Shaping a nanobody against a Sphingomonas DUF4878 protein

The target is a DUF4878 domain-containing protein from Sphingomonas, and the sequence used here may be one domain of it. Its binding site spans helices, strands and loops, mixing hydrophobic and charged side chains.

Target sequence: MGAIAKGTRTMHIRPLVAAAALLALTACGQGPGDAVRAATEAAGRGQAAEALERIDPEIKATAGIFITPMLQDKARKAKAKGGVTSVTVEKIDQTDADHAVVTTVTRFGDGSTQTDTDKVRRVDGKWYITM

Starting nanobody: QVQLQESGGGLVQAGGSLRLSCAASGQTSSIFIMGWFRQAPGKEREFVALIRWSDGSTYYADSVQGRFTISRDNAETTVYLQMNSLKPEDTAVYYCAALGSGSWSLGLSNLYWGQGTQVTVSS

Computed backbone of the complex, before any changes:
């Protein structure tokens, strides 16, 4: 249910979209931002296999062999900057139910930051980083 | 953004050779890896070969090891695939791929594909 539209008191109907979307994002920890944060944190720790699990399954199956060396390079570069100390989801621009663009800021131990955008799509109820 | 253009495909008899080329254009200074994939009719796209741009190291699929050689031209940001001892099972559309080192996150928007070039190996 989810009948919370602007000004509604029950279920249904008016655009609850904002309220329902916010609740879904906060309740599950499985939103599009969490996919990007988790993958980025894993890559920063050198956990390439863990980061790959957040990649779109079709891309992982075809191009995973390309992506693993990139993840290893990112881990080495993160270590040179003092490691990843935080990844913050700054913006989520959800373009439809199954597609979004996520902006994150990564902070490193040397105090530097990097802002990135990633496309994500939902497959079988889970969000993955995609093209 | 990076654009990739393959060339060199064609029809060749079993046992023959072809050399594929892939020229990258656009913002190519960020390219980290280039390589080749292929897709036969009715099958999934599969990895063939890659070359790491920083040190020139290469890696090949088992099915082509010893017959195919990937190489590069740094000045023109071009990779080549020399295909020797071709077999009918090498028949496929061959795709060039490049991965840039842009976004710190996984940044798959920096994974680029060419349009493909057909290789047909007849017996």
């Amino acid at each position: 249910m989810g009948a919370i539209a602007k000004g509604t008191r029950t279920m249904h109907i008016r655009p609850l979209v904002a309220a329902a979307a916010l609740l879904a994002l906060t309740a599950c920890g499985q939103g599009p931002g969490d996919a990007v944060r988790a993958a980025t944190e894993a890559a920063g720790r050198g956990q390439a296999a863990e980061a790959l699990e957040r990649i779109d399954p079709e891309i992982k199956a075809t191009a995973g062999i390309f992506i693993t060396p990139m993840l290893q390079d990112k881990a080495r570069k993160a270590k040179a900057k003092g490691g990843v100390t935080s990844v913050t989801v700054e913006k989520i621009d959800q373009t439809d139910a199954d597609h979004a663009v996520v902006t994150t800021v990564t902070r490193f131990g040397d105090g530097s930051t990097q802002t990135d955008t990633d496309k994500v799509r939902r497959v079988d109820g889970k969000w993955y980083i995609t093209m | 953004q990076v654009q990739l253009q393959e060339s060199g495909g064609g029809l060749v008899q079993a046992g023959g050779s072809l050399r594929l080329s892939c020229a990258a254009s656009g913002q190519t200074s960020s390219i980290f890896i280039m390589g080749w994939f292929r897709q036969a009719p009715g099958k999934e796209r599969e990895f063939v070969a890659l070359i790491r741009w920083s040190d020139g190291s290469t890696y090949y699929a088992d099915s082509v090891q010893g017959r195919f050689t990937i190489s590069r031209d740094n000045a023109e940001t071009t990779v080549y695939l020399q295909m020797n001892s071709l077999k009918p099972e090498d028949t496929a559309v061959y795709y060039c791929a490049a991965l840039g080192s842009g976004s710190w996150s996984l940044g798959l928007s920096n994974l680029y594909w060419g349009q493909g070039t057909q290789v047909t190996v007849s017996s």

Residues are numbered sequentially along each chain, not by an antibody scheme. All structures and binding outcomes here are predicted rather than measured.

At the start, the binder's CDR1, CDR2 and framework lie mainly against the target's helical stretch from T62 to D73, while CDR3 reaches across to the target strand bearing Q114, D116 and D118. Each variant is made from, and compared with, the best design so far, called the template.

Judged against the starting template, W104→F in CDR3 is predicted to improve binding. The tryptophan rests on target K74, K77, A78, T106, F108 and Q114. Phenylalanine gives up target K77 but adds T40, G44 and V84, plus a backbone hydrogen bond to K74, suggesting that the smaller ring seats better between helices and strands. This variant becomes the template.

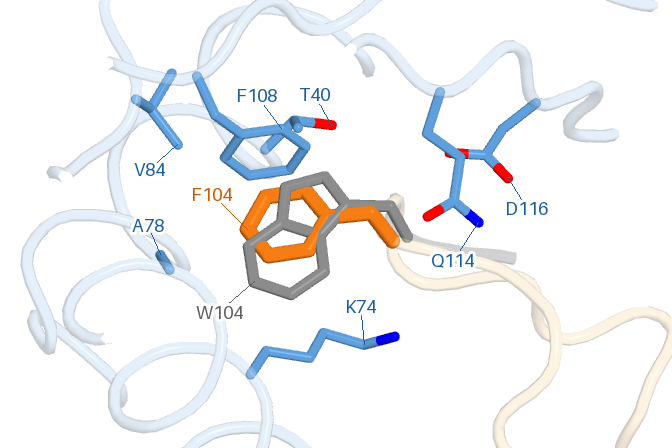
W104→F, with the old side chain gray, the new one orange, and target residues including T40, K74, V84 and F108 blue. Here and below, any dashes link polar atoms that lie close in one sampled model; the text goes by what most predictions agree on, which may be fewer bonds.

I33→T/F104→W/S105→G: a far worse binder, by prediction. In CDR1, threonine loses target P69. The restored tryptophan loses target T40 and V84, and glycine lacks the serine hydroxyl that bonds to target D118. Undoing the earlier gain probably contributes, but the three effects cannot be separated. The template stays.

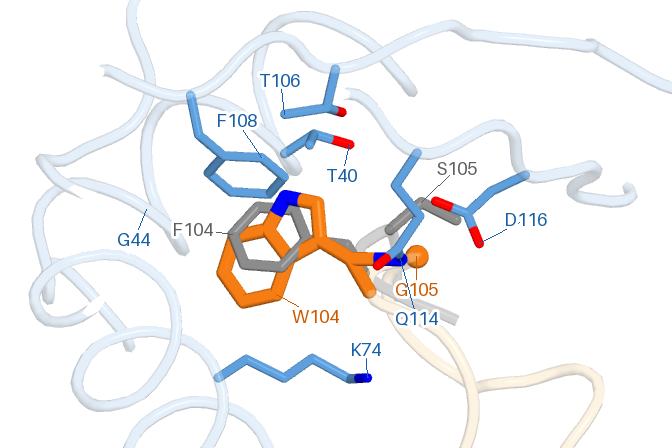
F104→W and S105→G near target T40, K74, F108 and D116.

One would expect the S103→G variant to bind about as tightly as the template. This CDR3 position keeps its backbone hydrogen bond to target K74 and stops touching D116, so the serine side chain appears dispensable. The mutation is not retained.

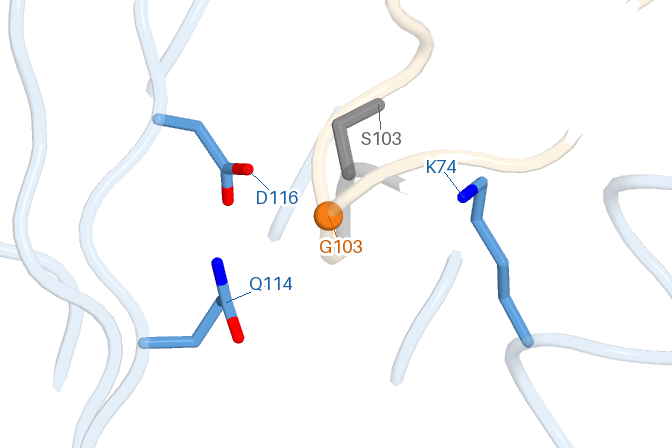
S103→G beside target K74, Q114 and D116.

From what the model says, S101→E/L106→I/G107→N in CDR3 likely enhances binding. Where serine only grazes target K77, glutamate forms a salt bridge, despite lying near the like-charged target D73. Isoleucine keeps leucine's hydrophobic partners, target A39, I55, L71 and I129, and asparagine preserves the backbone bond to target D118. The salt bridge is a plausible contributor, but no variant isolates it. All three mutations enter the template.

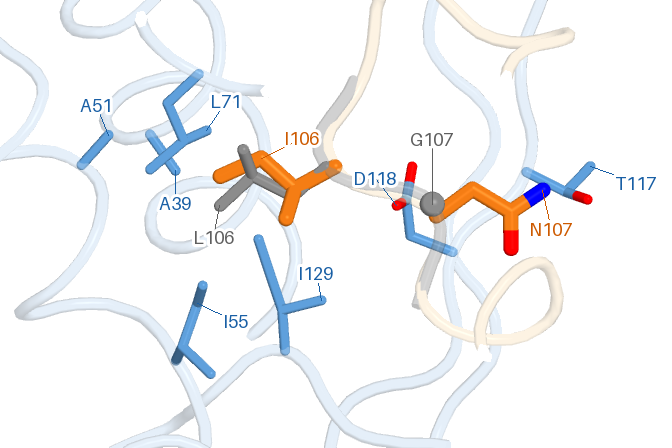
L106→I and G107→N among target A39, I55, L71, D118 and I129.

For the binder carrying S105→D/I106→M/L108→Y, the predicted association is strongly disfavored relative to the template. The binder shifts on the target, and its positions 105 and 106 lose all stable contact. Tyrosine merely brushes target E58, whereas leucine lies against target I59, I67, I129, T130 and M131. An aspartate near target D116 and D118 could be repelled, and the other replacements may fit poorly, but no single cause is established. The template stands.

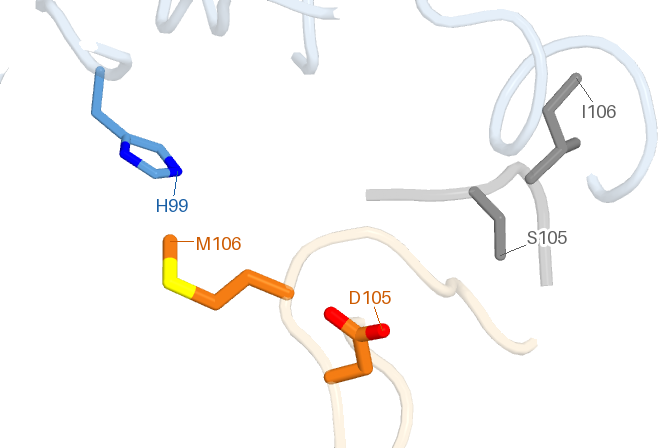
I106→M and S105→D, with the template overlaid on the variant's pose and target H99 drawn.

The computed binding call for I106→V is essentially no change. Valine reaches the same target residues, A39, I55, L71 and I129, although binder N107 loses its backbone bond to target D118. This hydrophobic patch seems to accept several branched aliphatic shapes. The template keeps isoleucine.

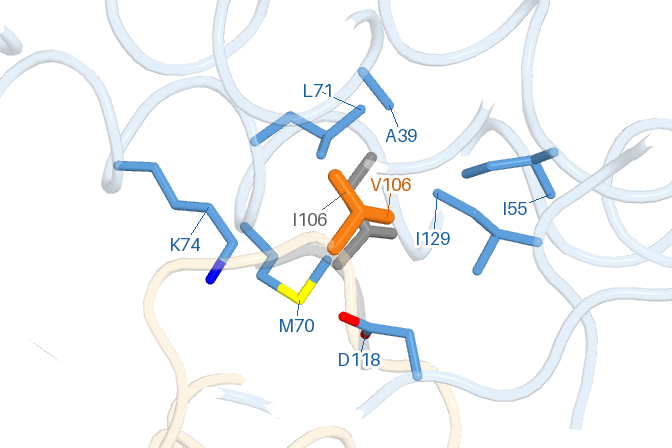
I106→V near target A39, I55, L71 and I129.

Judged against the template, G102→L in CDR3 confers improved binding in the model. Glycine's backbone bond to target Q114 gives way to a glancing contact, while binder S103 and F104 regain packing against target D116 and Q114, respectively. Leucine's own contacts do not explain the gain, though replacing a flexible glycine may steady the loop. The mutation is carried forward.

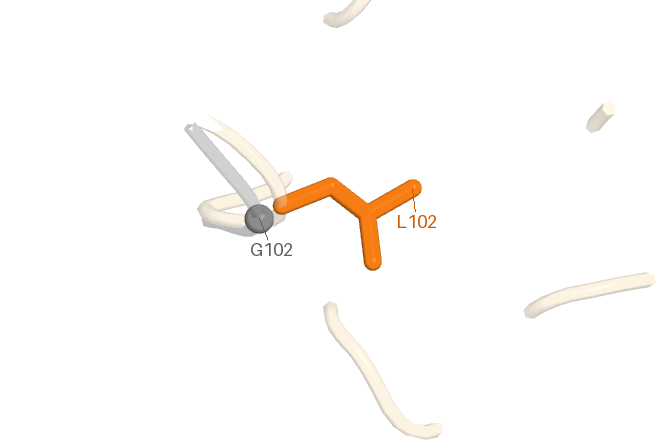
G102→L, with no target residue close enough to be drawn.

S105→R: a far worse predicted binder. Serine makes backbone hydrogen bonds to target K74 and D116 and a side-chain bond to D118. Arginine only leans on D116, and binder F104 and N107 also lose their backbone bonds to that strand. A positive charge might seem suited to two aspartates, but the long side chain apparently disrupts the close fit. Serine stays.

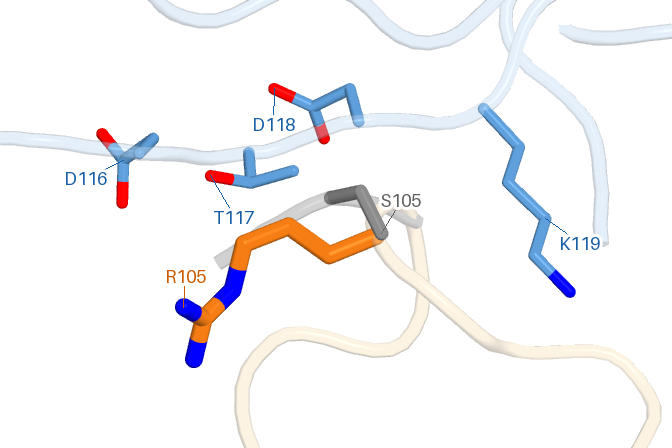
S105→R near target D116, T117, D118 and K119, with the template overlaid on the variant's pose.

One would expect F32→D/L99→T/L111→Y to bind far more weakly than the template. In the template, these CDR1 and CDR3 residues together cover target F66, I67, P69, M70, D73 and M131. The variant cannot be placed reliably on the target, so its contacts are unknown. More polar side chains probably suit this largely hydrophobic surface poorly, and none of the three is kept.

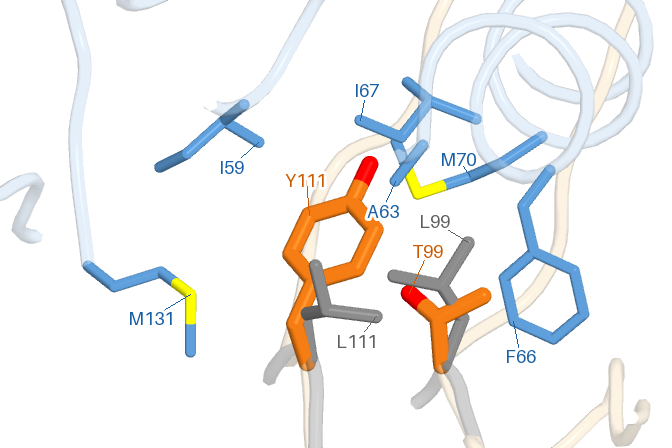
L111→Y and L99→T, overlaid on the template's pose, near target F66, I67, M70 and M131.

According to the model, F104→D likely diminishes binding greatly. Aspartate forms a salt bridge with target K81 and still touches F108 and Q114, but loses the ring's other packing and the backbone bonds to target K74 and D116. A new charge pair seems a poor exchange for a filled pocket. Phenylalanine remains.

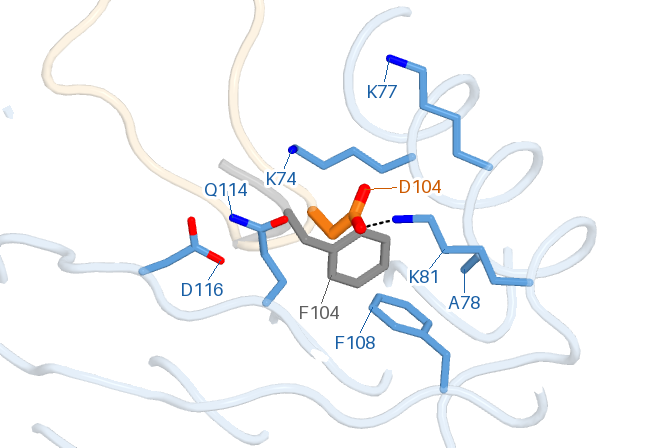
F104→D among target K74, A78, K81, F108 and Q114.

With S103→P, the modelled association is strongly disfavored relative to the template. Proline loses the backbone bond to target K74, and neighboring binder F104 loses its bond to target D116. Since glycine is tolerated here, the likely problem is proline's constrained backbone rather than the missing hydroxyl. The template is unchanged.

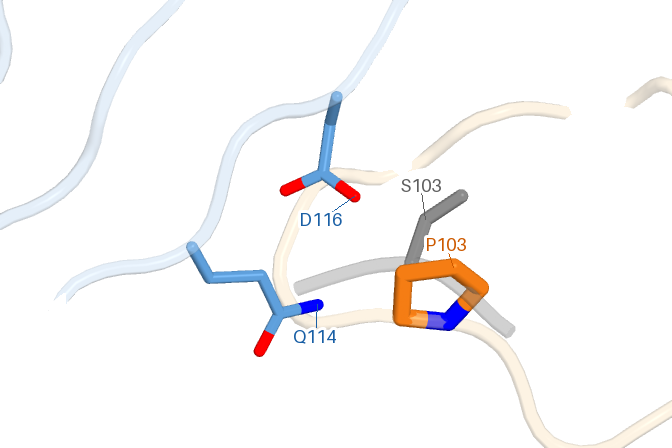
S103→P beside target Q114 and D116.

The computed call for L99→N is a large loss. Leucine packs against target F66, I67 and M70, whereas asparagine only skims F66 and M70. The two side chains are similar in size, which points to a need for hydrophobic character, consistent with the earlier variant containing L99→T. Leucine stays.

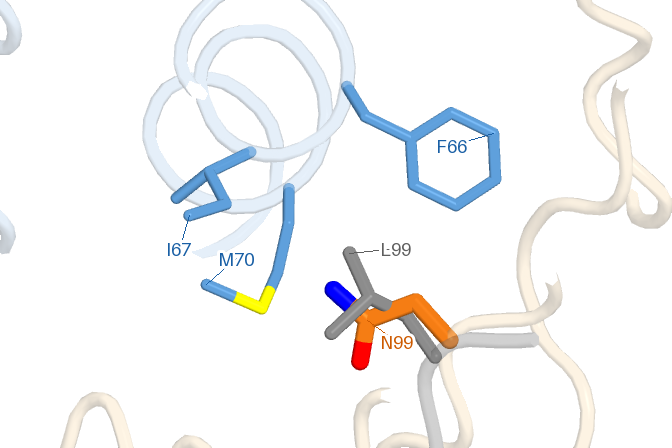
L99→N near target F66, I67 and M70.

Judged against the template, R52→F in CDR2 confers no appreciable change in predicted binding. Phenylalanine settles against target P69, which arginine scarcely reaches, while binder L111 loses target F66. An added hydrophobic contact need not bring a net gain, and the template keeps arginine.

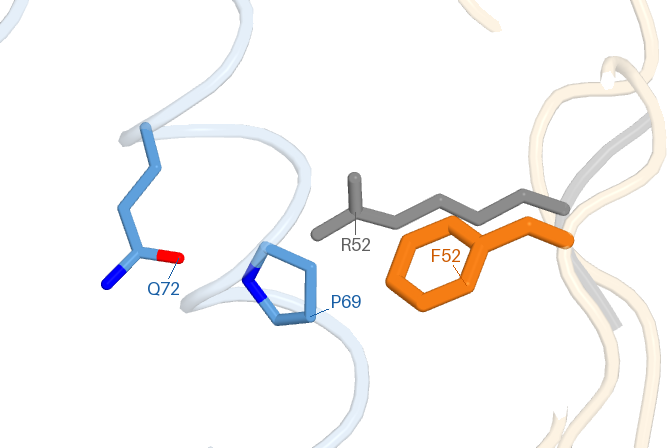
R52→F beside target P69 and Q72.

S105→L: a much worse binder in the model. Leucine contacts target T40 and K74, but gives up serine's hydrogen bonds to target K74, D116 and D118. Together with the arginine result, this suggests that the position needs a small hydrogen-bonding side chain. The mutation is dropped.

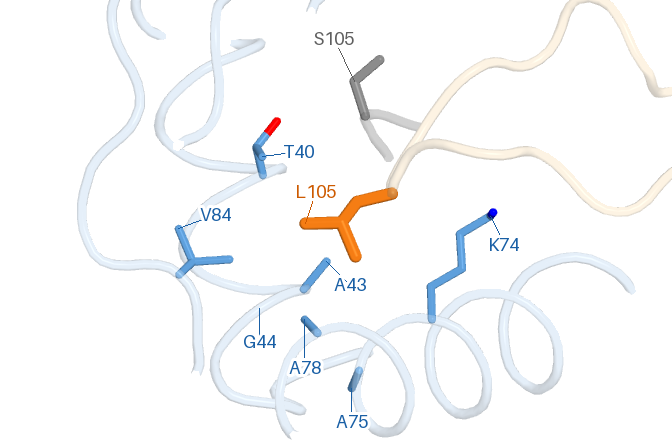
S105→L among target T40, G44, K74 and A78.

One would expect L108→V to bind more weakly than the template. Valine keeps most of leucine's hydrophobic partners and gains target I55, but no longer reaches target M131. The shorter side chain may fill this patch less well, even though the binder gains some contacts elsewhere. Leucine is retained.

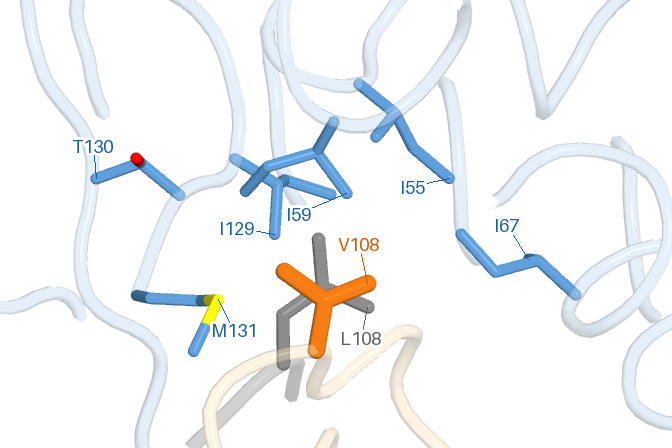
L108→V near target I55, I59, I67, I129 and M131.

From what the model says, I33→A in CDR1 likely enhances binding. Isoleucine rests on target F66 and P69, while alanine hardly meets F66. Elsewhere, binder R52 gains a salt bridge with target D73, and binder L108 picks up target I55. Removing bulk may let the rest of the interface settle more favorably. This variant becomes the template.

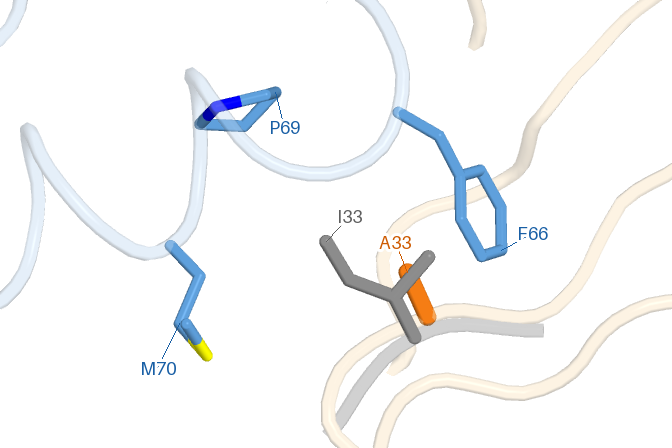
I33→A beside target F66, P69 and M70.

For the binder carrying A97→V, at the base of CDR3, the predicted association is strongly disfavored. Both side chains touch target F66, so the contacts do not explain the loss, although crowding by the branched valine is possible. Alanine stays.

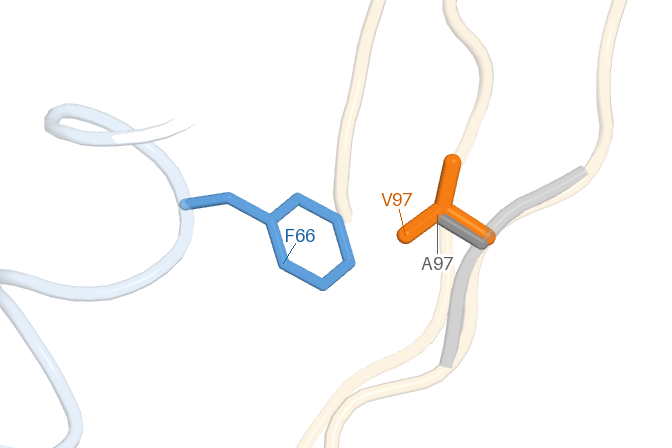
A97→V beside target F66.

The best design overall carries I33→A/S101→E/G102→L/W104→F/L106→I/G107→N. It is predicted to bind far better than the starting nanobody, and its interface is modelled with confidence.

Final nanobody: QVQLQESGGGLVQAGGSLRLSCAASGQTSSIFAMGWFRQAPGKEREFVALIRWSDGSTYYADSVQGRFTISRDNAETTVYLQMNSLKPEDTAVYYCAALGELSFSINLSNLYWGQGTQVTVSS

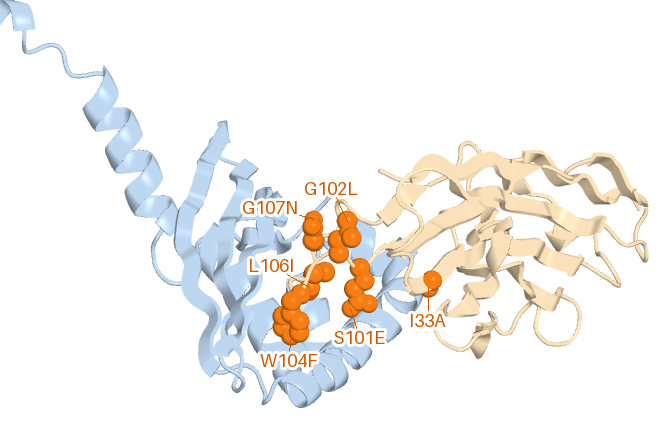
The final complex, with the target pale blue, the binder pale orange and the side chains that differ from the start shown as orange spheres.

The predictions favor a binder whose CDR3 combines hydrophobic packing with hydrogen bonds to target K74, D116 and D118. On the binder, they favor phenylalanine over tryptophan or aspartate at 104, serine at 105, a branched aliphatic residue at 106, and leucine at 108. Around target F66 and M70, they favor hydrophobic leucine at binder position 99 and small alanines at 33 and 97. Leucine is preferred to glycine at binder position 102, while E101 and N107 are supported only as part of a combined change.

The same predictions argue against proline at binder position 103, bulky side chains at 105, a polar residue at 99, and valine at 97 or 108. Above all, they disfavor trading a well-filled pocket or a set of hydrogen bonds for an isolated new contact.